Engineer: We have a target, a bacterial DUF2695 domain-containing protein, and a nanobody to improve against it. The target chain is: MDKARKKELLKDYKAKEKQNFQDSLPMDEELFWNLFDYVDEKLEANDGCDHSLTFTREFLETQKVDVESVLDWIINEGGGCDCEVLYNVEERFEEYR
The starting nanobody is: QVQLVESGGGSVQAGGSLRLSCVASGDTSSIFAMGWFRQAPGKEREGVAALNRNIGITYYADSVKGRFTVSLDNAKNTVYLQMNSLKPEDTALYYCAAKTKPRRVRLEPEDYDYWGQGTQVTVSA

Here is the predicted structure of the unmutated complex.
Amino acid sequence: MDKARKKELLKDYKAKEKQNFQDSLPMDEELFWNLFDYVDEKLEANDGCDHSLTFTREFLETQKVDVESVLDWIINEGGGCDCEVLYNVEERFEEYR
Amino acid sequence: QVQLVESGGGSVQAGGSLRLSCVASGDTSSIFAMGWFRQAPGKEREGVAALNRNIGITYYADSVKGRFTVSLDNAKNTVYLQMNSLKPEDTALYYCAAKTKPRRVRLEPEDYDYWGQGTQVTVSA
């Protein structure tokens, strides 16, 4: 297998991984980016995290989504509090951009 | 494609005010965020203010906080920059920018896909 063919196969694999991630999301990806901006603003305004998902839940309850399903996904991805949503959950989206 | 056209630049004495406007046209439904950047002669382009179009959250450079306000009129696809208490160091070519990729809204020029031609703001002592 020559270098050009190996490079194309790796590109196809990465594209498939990105699509699988996007298909697994419990809500539209754009809503996650809005969530991250919302949580960051709320943490800044309230001098940090209270070790809960207070602002995350607040945002989700304003959206037409299955709040508990999205929260379960977020927790499973390492977002046990609003700070961890920004440090851990957002990182998953950076991997596939 | 998105097109951006700025207006409202001009000359003003220190302490004065100006209001910049930026009209977006073309595929405006794809815009995730809009922002204002500026570049003074011999300096790098820097972020001034930005706005998440969907949730209305705004970001400001420290140097302009409390003096500048970014706002959006969605019906007109127009973003504004109200600049108050202007200082000579605010003198620059001001650019409107838009990003279509949904990512965190920041004041980093490399995040923005579309740019206007710029409008000159000159603040005399």
Both chains are numbered sequentially as shown, so these are not standard antibody numbers. What does the binding site look like?

Analyst: It lies mostly on helices of the target and mixes acidic with aromatic residues. The acidic ones are Glu30, Asp37, Asp40, Glu41 and Glu90, and the aromatic ones include Trp33, Phe36 and Tyr38. Asn34 sits among them, and Arg97 adds a positive charge from a loop. The nanobody reaches this surface with its three binding loops, CDR1, CDR2 and CDR3. All the structures, and every effect on binding we discuss, come from a structure prediction model, not from a laboratory test.

Engineer: Then let's take each variant as a change to the best design so far, which for now is the starting nanobody. The first mutation is p.Ser29Phe, in CDR1. What does Ser29 touch?

Analyst: Nothing on the target, at least not steadily. The mutation is predicted to be tolerated, with binding about unchanged, so the starting nanobody stays the best design so far. Phe29 finds no steady target contact either. An aromatic side chain probably adds little where it has no partner.

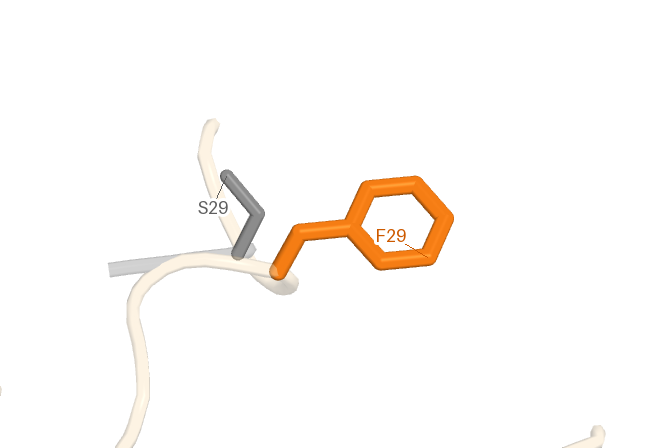
Close-up of p.Ser29Phe, with the old side chain in gray and the new one in orange; target residues are drawn in blue in these views, but none is close enough to appear here. These views use one predicted model apiece and draw its polar contacts as dashes; the text goes by what most predictions agree on, which may be fewer bonds.

Engineer: Next is p.Tyr59Arg, at the edge of CDR2. What is the tyrosine doing?

Analyst: Tyr59 only grazes the target's Asp37. Swapping it for arginine leaves predicted affinity about level, and the best design so far is unchanged. Arg59 makes an equally slight contact, now with the target's Asp40. Opposite charges should attract, but so marginal a contact probably contributes little.

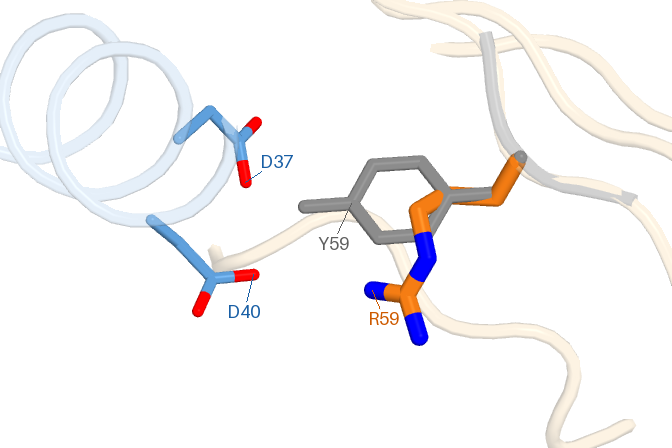
Close-up of p.Tyr59Arg, with the target's Asp37 and Asp40.

Engineer: Now CDR3, with p.Val105Phe. What does the valine contribute?

Analyst: Val105 packs against the target's Asp37, and its backbone hydrogen-bonds to the same residue. Phenylalanine here is predicted to be severely damaging, so the variant is dropped. The model doesn't settle on a placement for Phe105, which means its contacts can't be read. The likely problem is size: phenylalanine is much bulkier than valine at a position held close to the target.

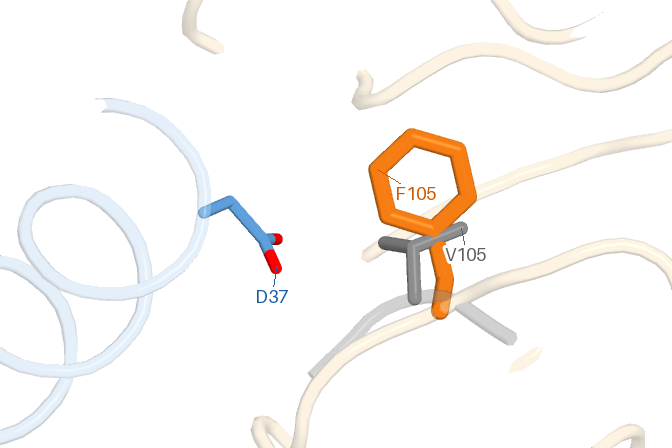
Close-up of p.Val105Phe, with the target's Asp37.

Engineer: Staying in CDR3, the next mutation is p.Pro102Tyr. What would the proline give up?

Analyst: Pro102 packs against the target's Glu30 and Trp33, and its backbone hydrogen-bonds to Trp33. The tyrosine variant is expected to be a weaker binder, and the starting nanobody remains the best design so far. Tyr102 still packs against both target residues, but the backbone hydrogen bond is gone. That loss may well account for the drop.

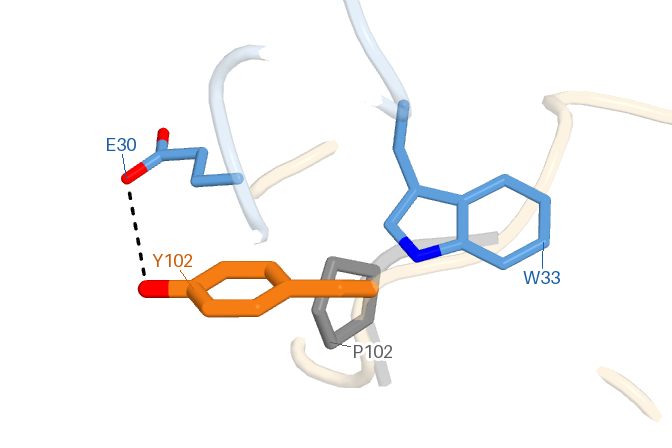
Close-up of p.Pro102Tyr, with the target's Glu30 and Trp33.

Engineer: Back to CDR2, for p.Asn54Tyr. Does Asn54 have a clear partner?

Analyst: It does: it hydrogen-bonds to the target's Glu30. With tyrosine in its place, predicted affinity falls, and the mutation isn't kept. The new side chain has no reliable position in the model, so what replaces the old contact is unknown. Losing a small polar partner for Glu30 is a plausible cause.

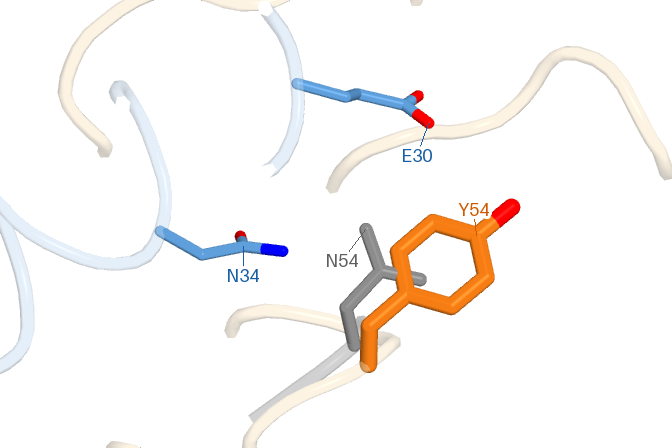
Close-up of p.Asn54Tyr, with the target's Glu30 and Asn34.

Engineer: Let's return to position 102 with a charged residue, p.Pro102Arg. The proline's contacts are the ones you described, with Glu30 and Trp33?

Analyst: Yes, packing on both plus the backbone hydrogen bond to Trp33. Arginine is predicted to weaken binding greatly, more than tyrosine does here, so the best design so far stands. The model can't place Arg102 dependably. A long, charged side chain probably makes a poor substitute for a compact, nonpolar one against Trp33, even with the acidic Glu30 nearby.

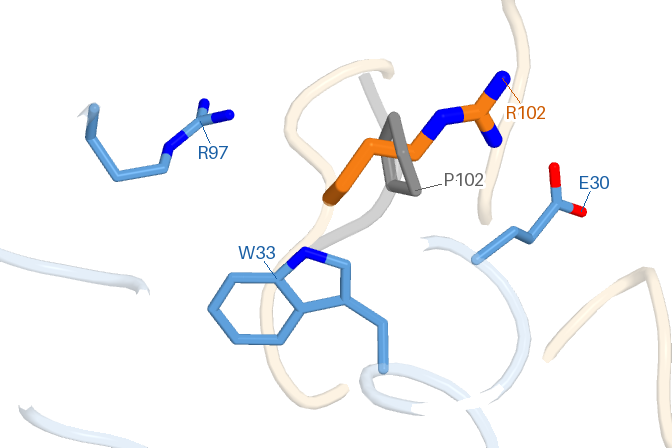
Close-up of p.Pro102Arg, with the target's Glu30, Trp33 and Arg97.

Engineer: The next mutation looks conservative: p.Asn52Gln, in CDR2. What does Asn52 hold?

Analyst: It hydrogen-bonds to two target residues, Asn34 and Asp37. Even so, glutamine is predicted to be highly damaging, and the variant is set aside. No trustworthy contacts can be read for Gln52. Glutamine carries the same amide group on a longer side chain, so the extra length is the likely culprit.

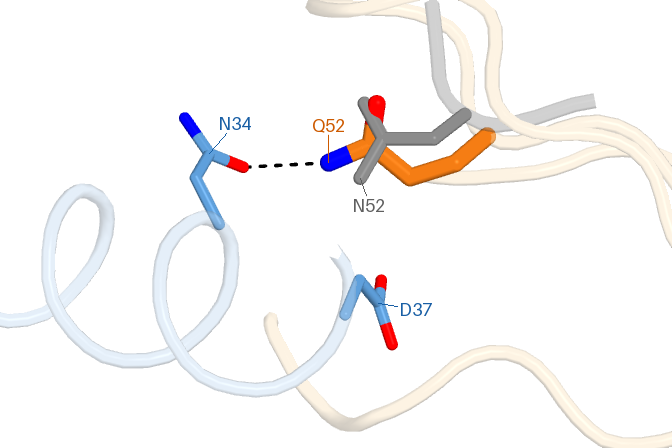
Close-up of p.Asn52Gln, with the target's Asn34 and Asp37.

Engineer: What about p.Arg104Ser in CDR3? The arginine seems to have many neighbors.

Analyst: More than any other binder residue. Arg104 forms salt bridges with the target's Asp37, Asp40 and Glu90, and also packs against Trp33 and Phe36. Replacing it with serine is predicted to diminish binding sharply, so the arginine is retained. The pose of Ser104 is too uncertain to interpret. Still, serine is short and uncharged, and it can't form salt bridges with that acidic cluster.

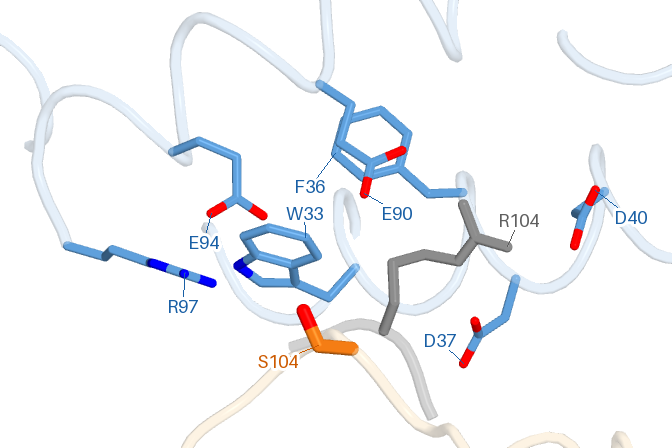
Close-up of p.Arg104Ser, with the variant laid onto the earlier design's pose and the target's Trp33, Phe36, Asp37, Asp40, Glu90, Glu94 and Arg97 drawn.

Engineer: Now a subtle one in CDR2, p.Ile57Leu. Where does the isoleucine sit?

Analyst: It packs against the target's Tyr38 and Glu41. Leucine is expected to be neutral here: predicted binding barely moves, and the best design so far is the same. Leu57 keeps Glu41 and touches Asp37 in place of Tyr38. The two side chains are similar in size and both greasy, which fits the small effect.

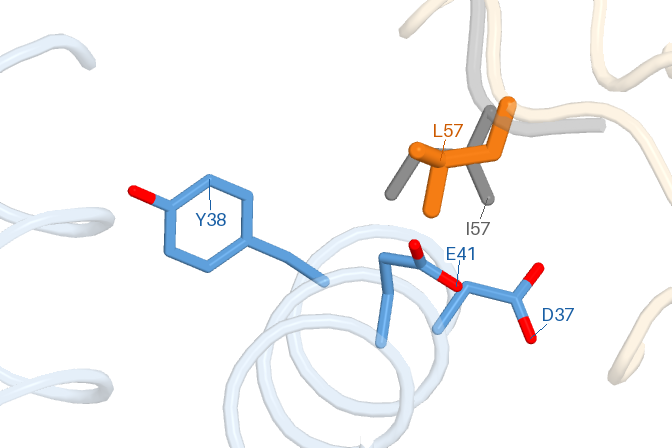
Close-up of p.Ile57Leu, with the target's Asp37, Tyr38 and Glu41.

Engineer: Position 52 again, this time p.Asn52Arg. With Asp37 as one of the asparagine's two hydrogen-bonding partners, what does a positive charge do?

Analyst: The arginine variant is expected to be a much weaker binder, and Asn52 stays. As with glutamine, the model offers no dependable pose for the new side chain. Arginine is longer still, so the result is consistent with a site that has little room for length. The charge, it seems, doesn't make up for that.

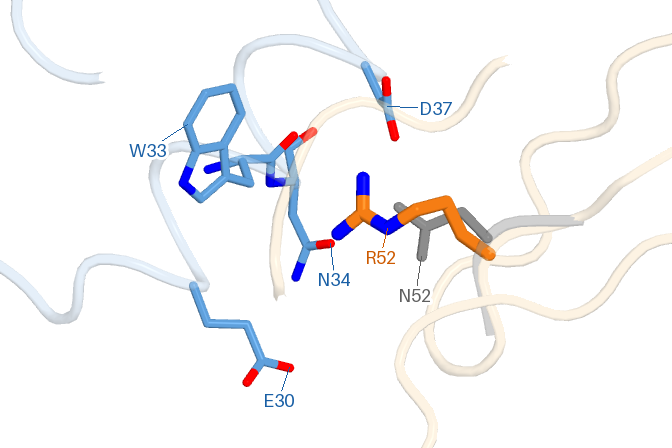
Close-up of p.Asn52Arg, with the variant laid onto the earlier design's pose and the target's Glu30, Trp33, Asn34 and Asp37 drawn.

Engineer: And p.Ile57Val, a slightly smaller residue against Tyr38 and Glu41?

Analyst: Predicted affinity holds steady, so the starting nanobody is still the best design so far. Val57 keeps its packing on the target's Glu41 but no longer reaches Tyr38. The contact with Tyr38 is apparently not essential, since leucine also gives it up without a predicted cost.

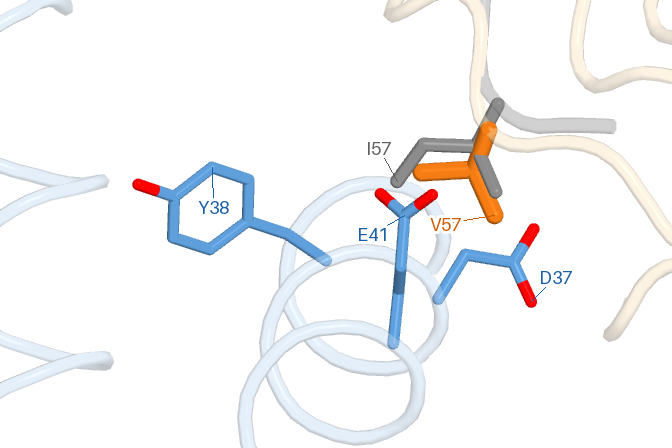
Close-up of p.Ile57Val, with the target's Asp37, Tyr38 and Glu41.

Engineer: Then p.Lys99Met, near the start of CDR3. Does the lysine touch the target?

Analyst: Not steadily. Yet methionine is predicted to strengthen binding by a large margin, and this variant becomes the best design so far. The contacts don't explain why. Met99 has no steady target contact either, and elsewhere Ile57 loses its packing on the target's Tyr38. An indirect effect within the nanobody is possible, but nothing here demonstrates one.

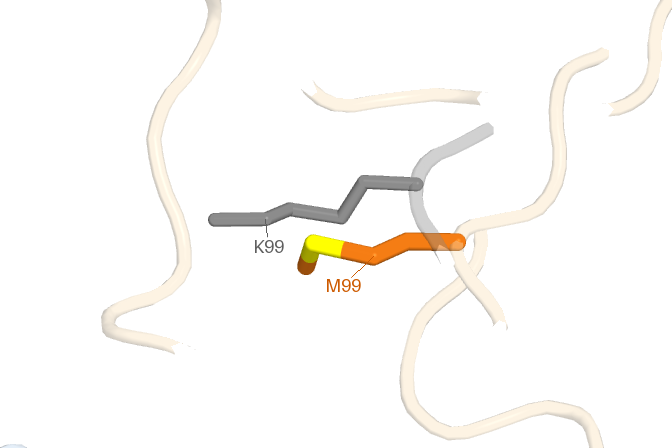
Close-up of p.Lys99Met; no target residue is close enough to be drawn.

Engineer: So Met99 is carried forward. On that background comes p.Glu108Arg, late in CDR3. What does Glu108 contact?

Analyst: Nothing steady on the target. Its reversal of charge is predicted to be tolerated, with no real change in binding, and the Met99 design remains the best so far. Arg108 makes no steady contact of its own, though the binder's Arg104 loses its packing on the target's Asp37. Distance from the target probably explains why the charge matters so little.

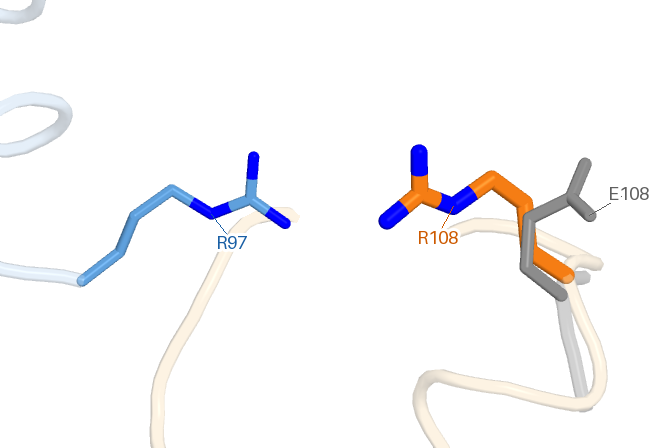
Close-up of p.Glu108Arg, with the target's Arg97.

Engineer: Position 105 comes up again, with p.Val105Thr. Is the valine's role the same in the Met99 design?

Analyst: Largely. Its backbone still hydrogen-bonds to the target's Asp37, although the packing on that residue is no longer listed. Threonine is predicted to be advantageous, a clear gain though smaller in size than the one from Met99, and the variant becomes the best design so far. Thr105 keeps the backbone hydrogen bond and adds another to Asp37, while the binder's Tyr59 loses its own hydrogen bond to that residue. Threonine is close to valine in size but carries a hydroxyl, which likely suits an acidic neighbor.

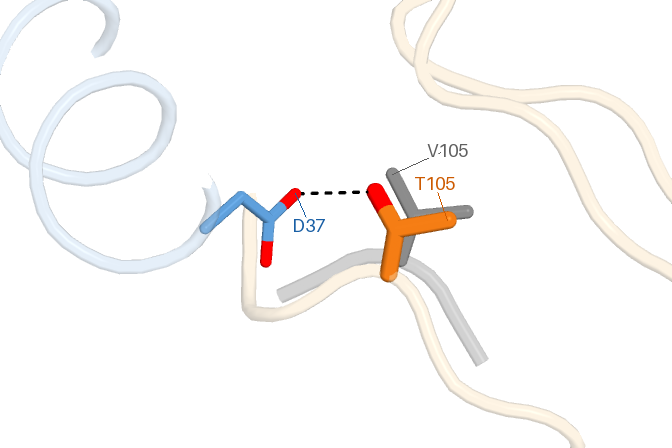
Close-up of p.Val105Thr, with the target's Asp37.

Engineer: Met99 and Thr105 are both in place now. What happens with p.Pro102Gly, which removes the side chain that packs on Glu30 and Trp33?

Analyst: The glycine variant is predicted to weaken binding, so Pro102 is kept. Gly102 preserves the backbone hydrogen bond to the target's Trp33 but loses the packing, and the neighboring Arg103 of the binder also stops packing on Trp33. Tyrosine shows the reverse pattern, keeping the packing and losing the hydrogen bond. Together they suggest that both parts of proline's role count.

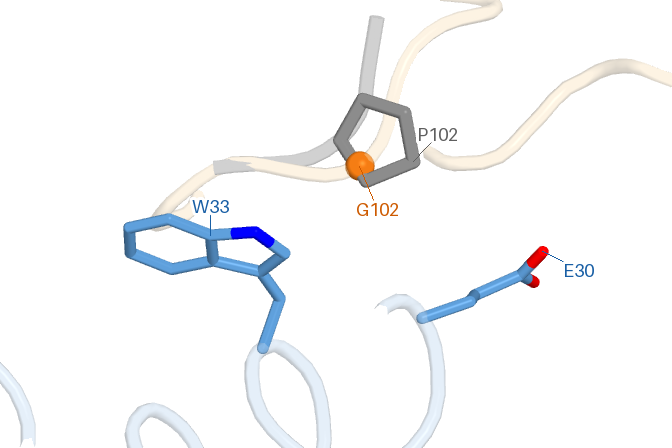
Close-up of p.Pro102Gly, with the target's Glu30 and Trp33.

Engineer: p.Asn54Tyr was tried on the starting nanobody. How does it fare on the improved background, where Asn54 still hydrogen-bonds to Glu30?

Analyst: It is expected to be a weaker binder here too, and the best design so far doesn't change. This time the contacts are readable: Tyr54 packs on the target's Asn34 and hydrogen-bonds to its Gln63, but the bond to Glu30 is missing. The new contacts apparently don't make up for the lost one.

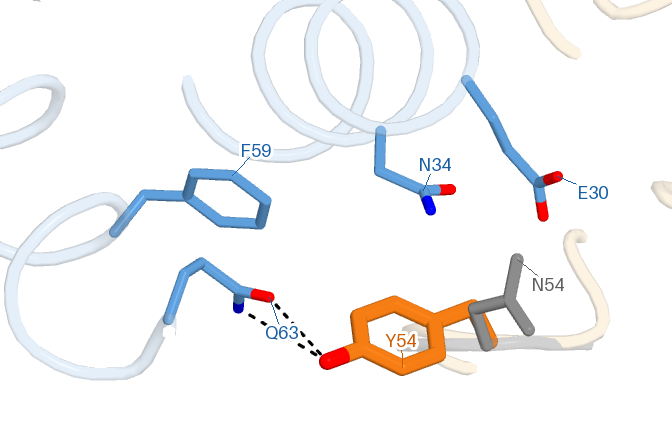
Close-up of p.Asn54Tyr on the improved background, with the target's Glu30, Asn34, Phe59 and Gln63.

Engineer: One more in CDR1: p.Phe32Ser. What does Phe32 cover?

Analyst: It packs against the target's Glu30, Trp33 and Asn34. Serine is predicted to cut affinity heavily, so Phe32 stays. Ser32 makes only a faint contact with Glu30, and a regained hydrogen bond from the binder's Tyr59 to Asp37 doesn't offset the loss. A small polar residue can't replace the broad aromatic surface that phenylalanine offers Trp33.

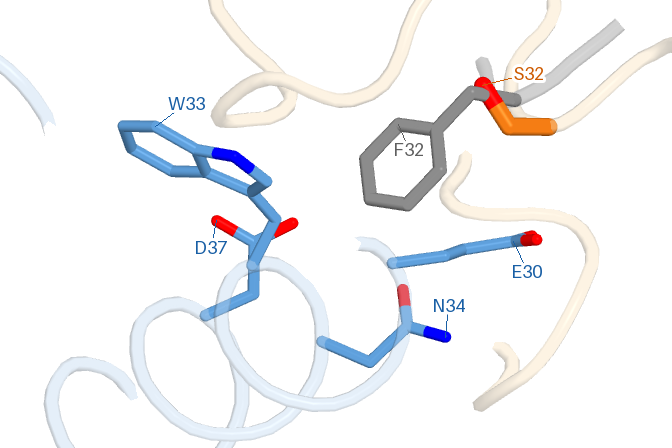
Close-up of p.Phe32Ser, with the target's Glu30, Trp33, Asn34 and Asp37.

Engineer: That was the last variant. Where does the design end up?

Analyst: The overall best is the starting nanobody with two mutations, p.Lys99Met and p.Val105Thr. It is predicted to bind far more strongly than the start, and the model has moderate confidence in its interface. The final sequence is: QVQLVESGGGSVQAGGSLRLSCVASGDTSSIFAMGWFRQAPGKEREGVAALNRNIGITYYADSVKGRFTVSLDNAKNTVYLQMNSLKPEDTALYYCAAMTKPRRTRLEPEDYDYWGQGTQVTVSA

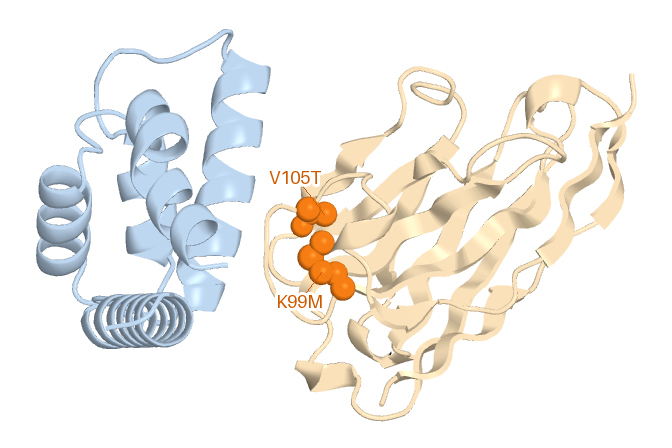
The whole final complex, with the target in pale blue, the binder in pale orange, and the side chains that differ from the start as orange spheres.

Engineer: What, then, does this target want from a binder?

Analyst: The predictions favor a positive charge at position 104, where arginine meets the acidic cluster of Asp37, Asp40 and Glu90. Only serine was tried in its place, so lysine remains an open question. They also favor a large aromatic residue at 32 to cover Trp33 and its neighbors, and a compact proline at 102, which both packs and leaves its backbone bonded to Trp33.

In CDR2, the short amide of asparagine looks best at 52, facing Asn34 and Asp37, and asparagine at 54 serves Glu30 better than tyrosine does. At 105, the favored side chain is small and able to hydrogen-bond to Asp37, as threonine is.

Engineer: And what should a designer avoid, or feel free to change?

Analyst: Avoid longer side chains at 52, phenylalanine at 105, and arginine at 102, even though the surface is acidic. A positive charge seems to help only where it fits. Position 57 accepts isoleucine, leucine or valine about equally, but nothing polar was tested there. Positions 29, 59 and 108 tolerate the single change tried at each. Methionine at 99 is worth keeping on the strength of its predicted gain, but its cause is unknown, so it is a weak basis for a general rule.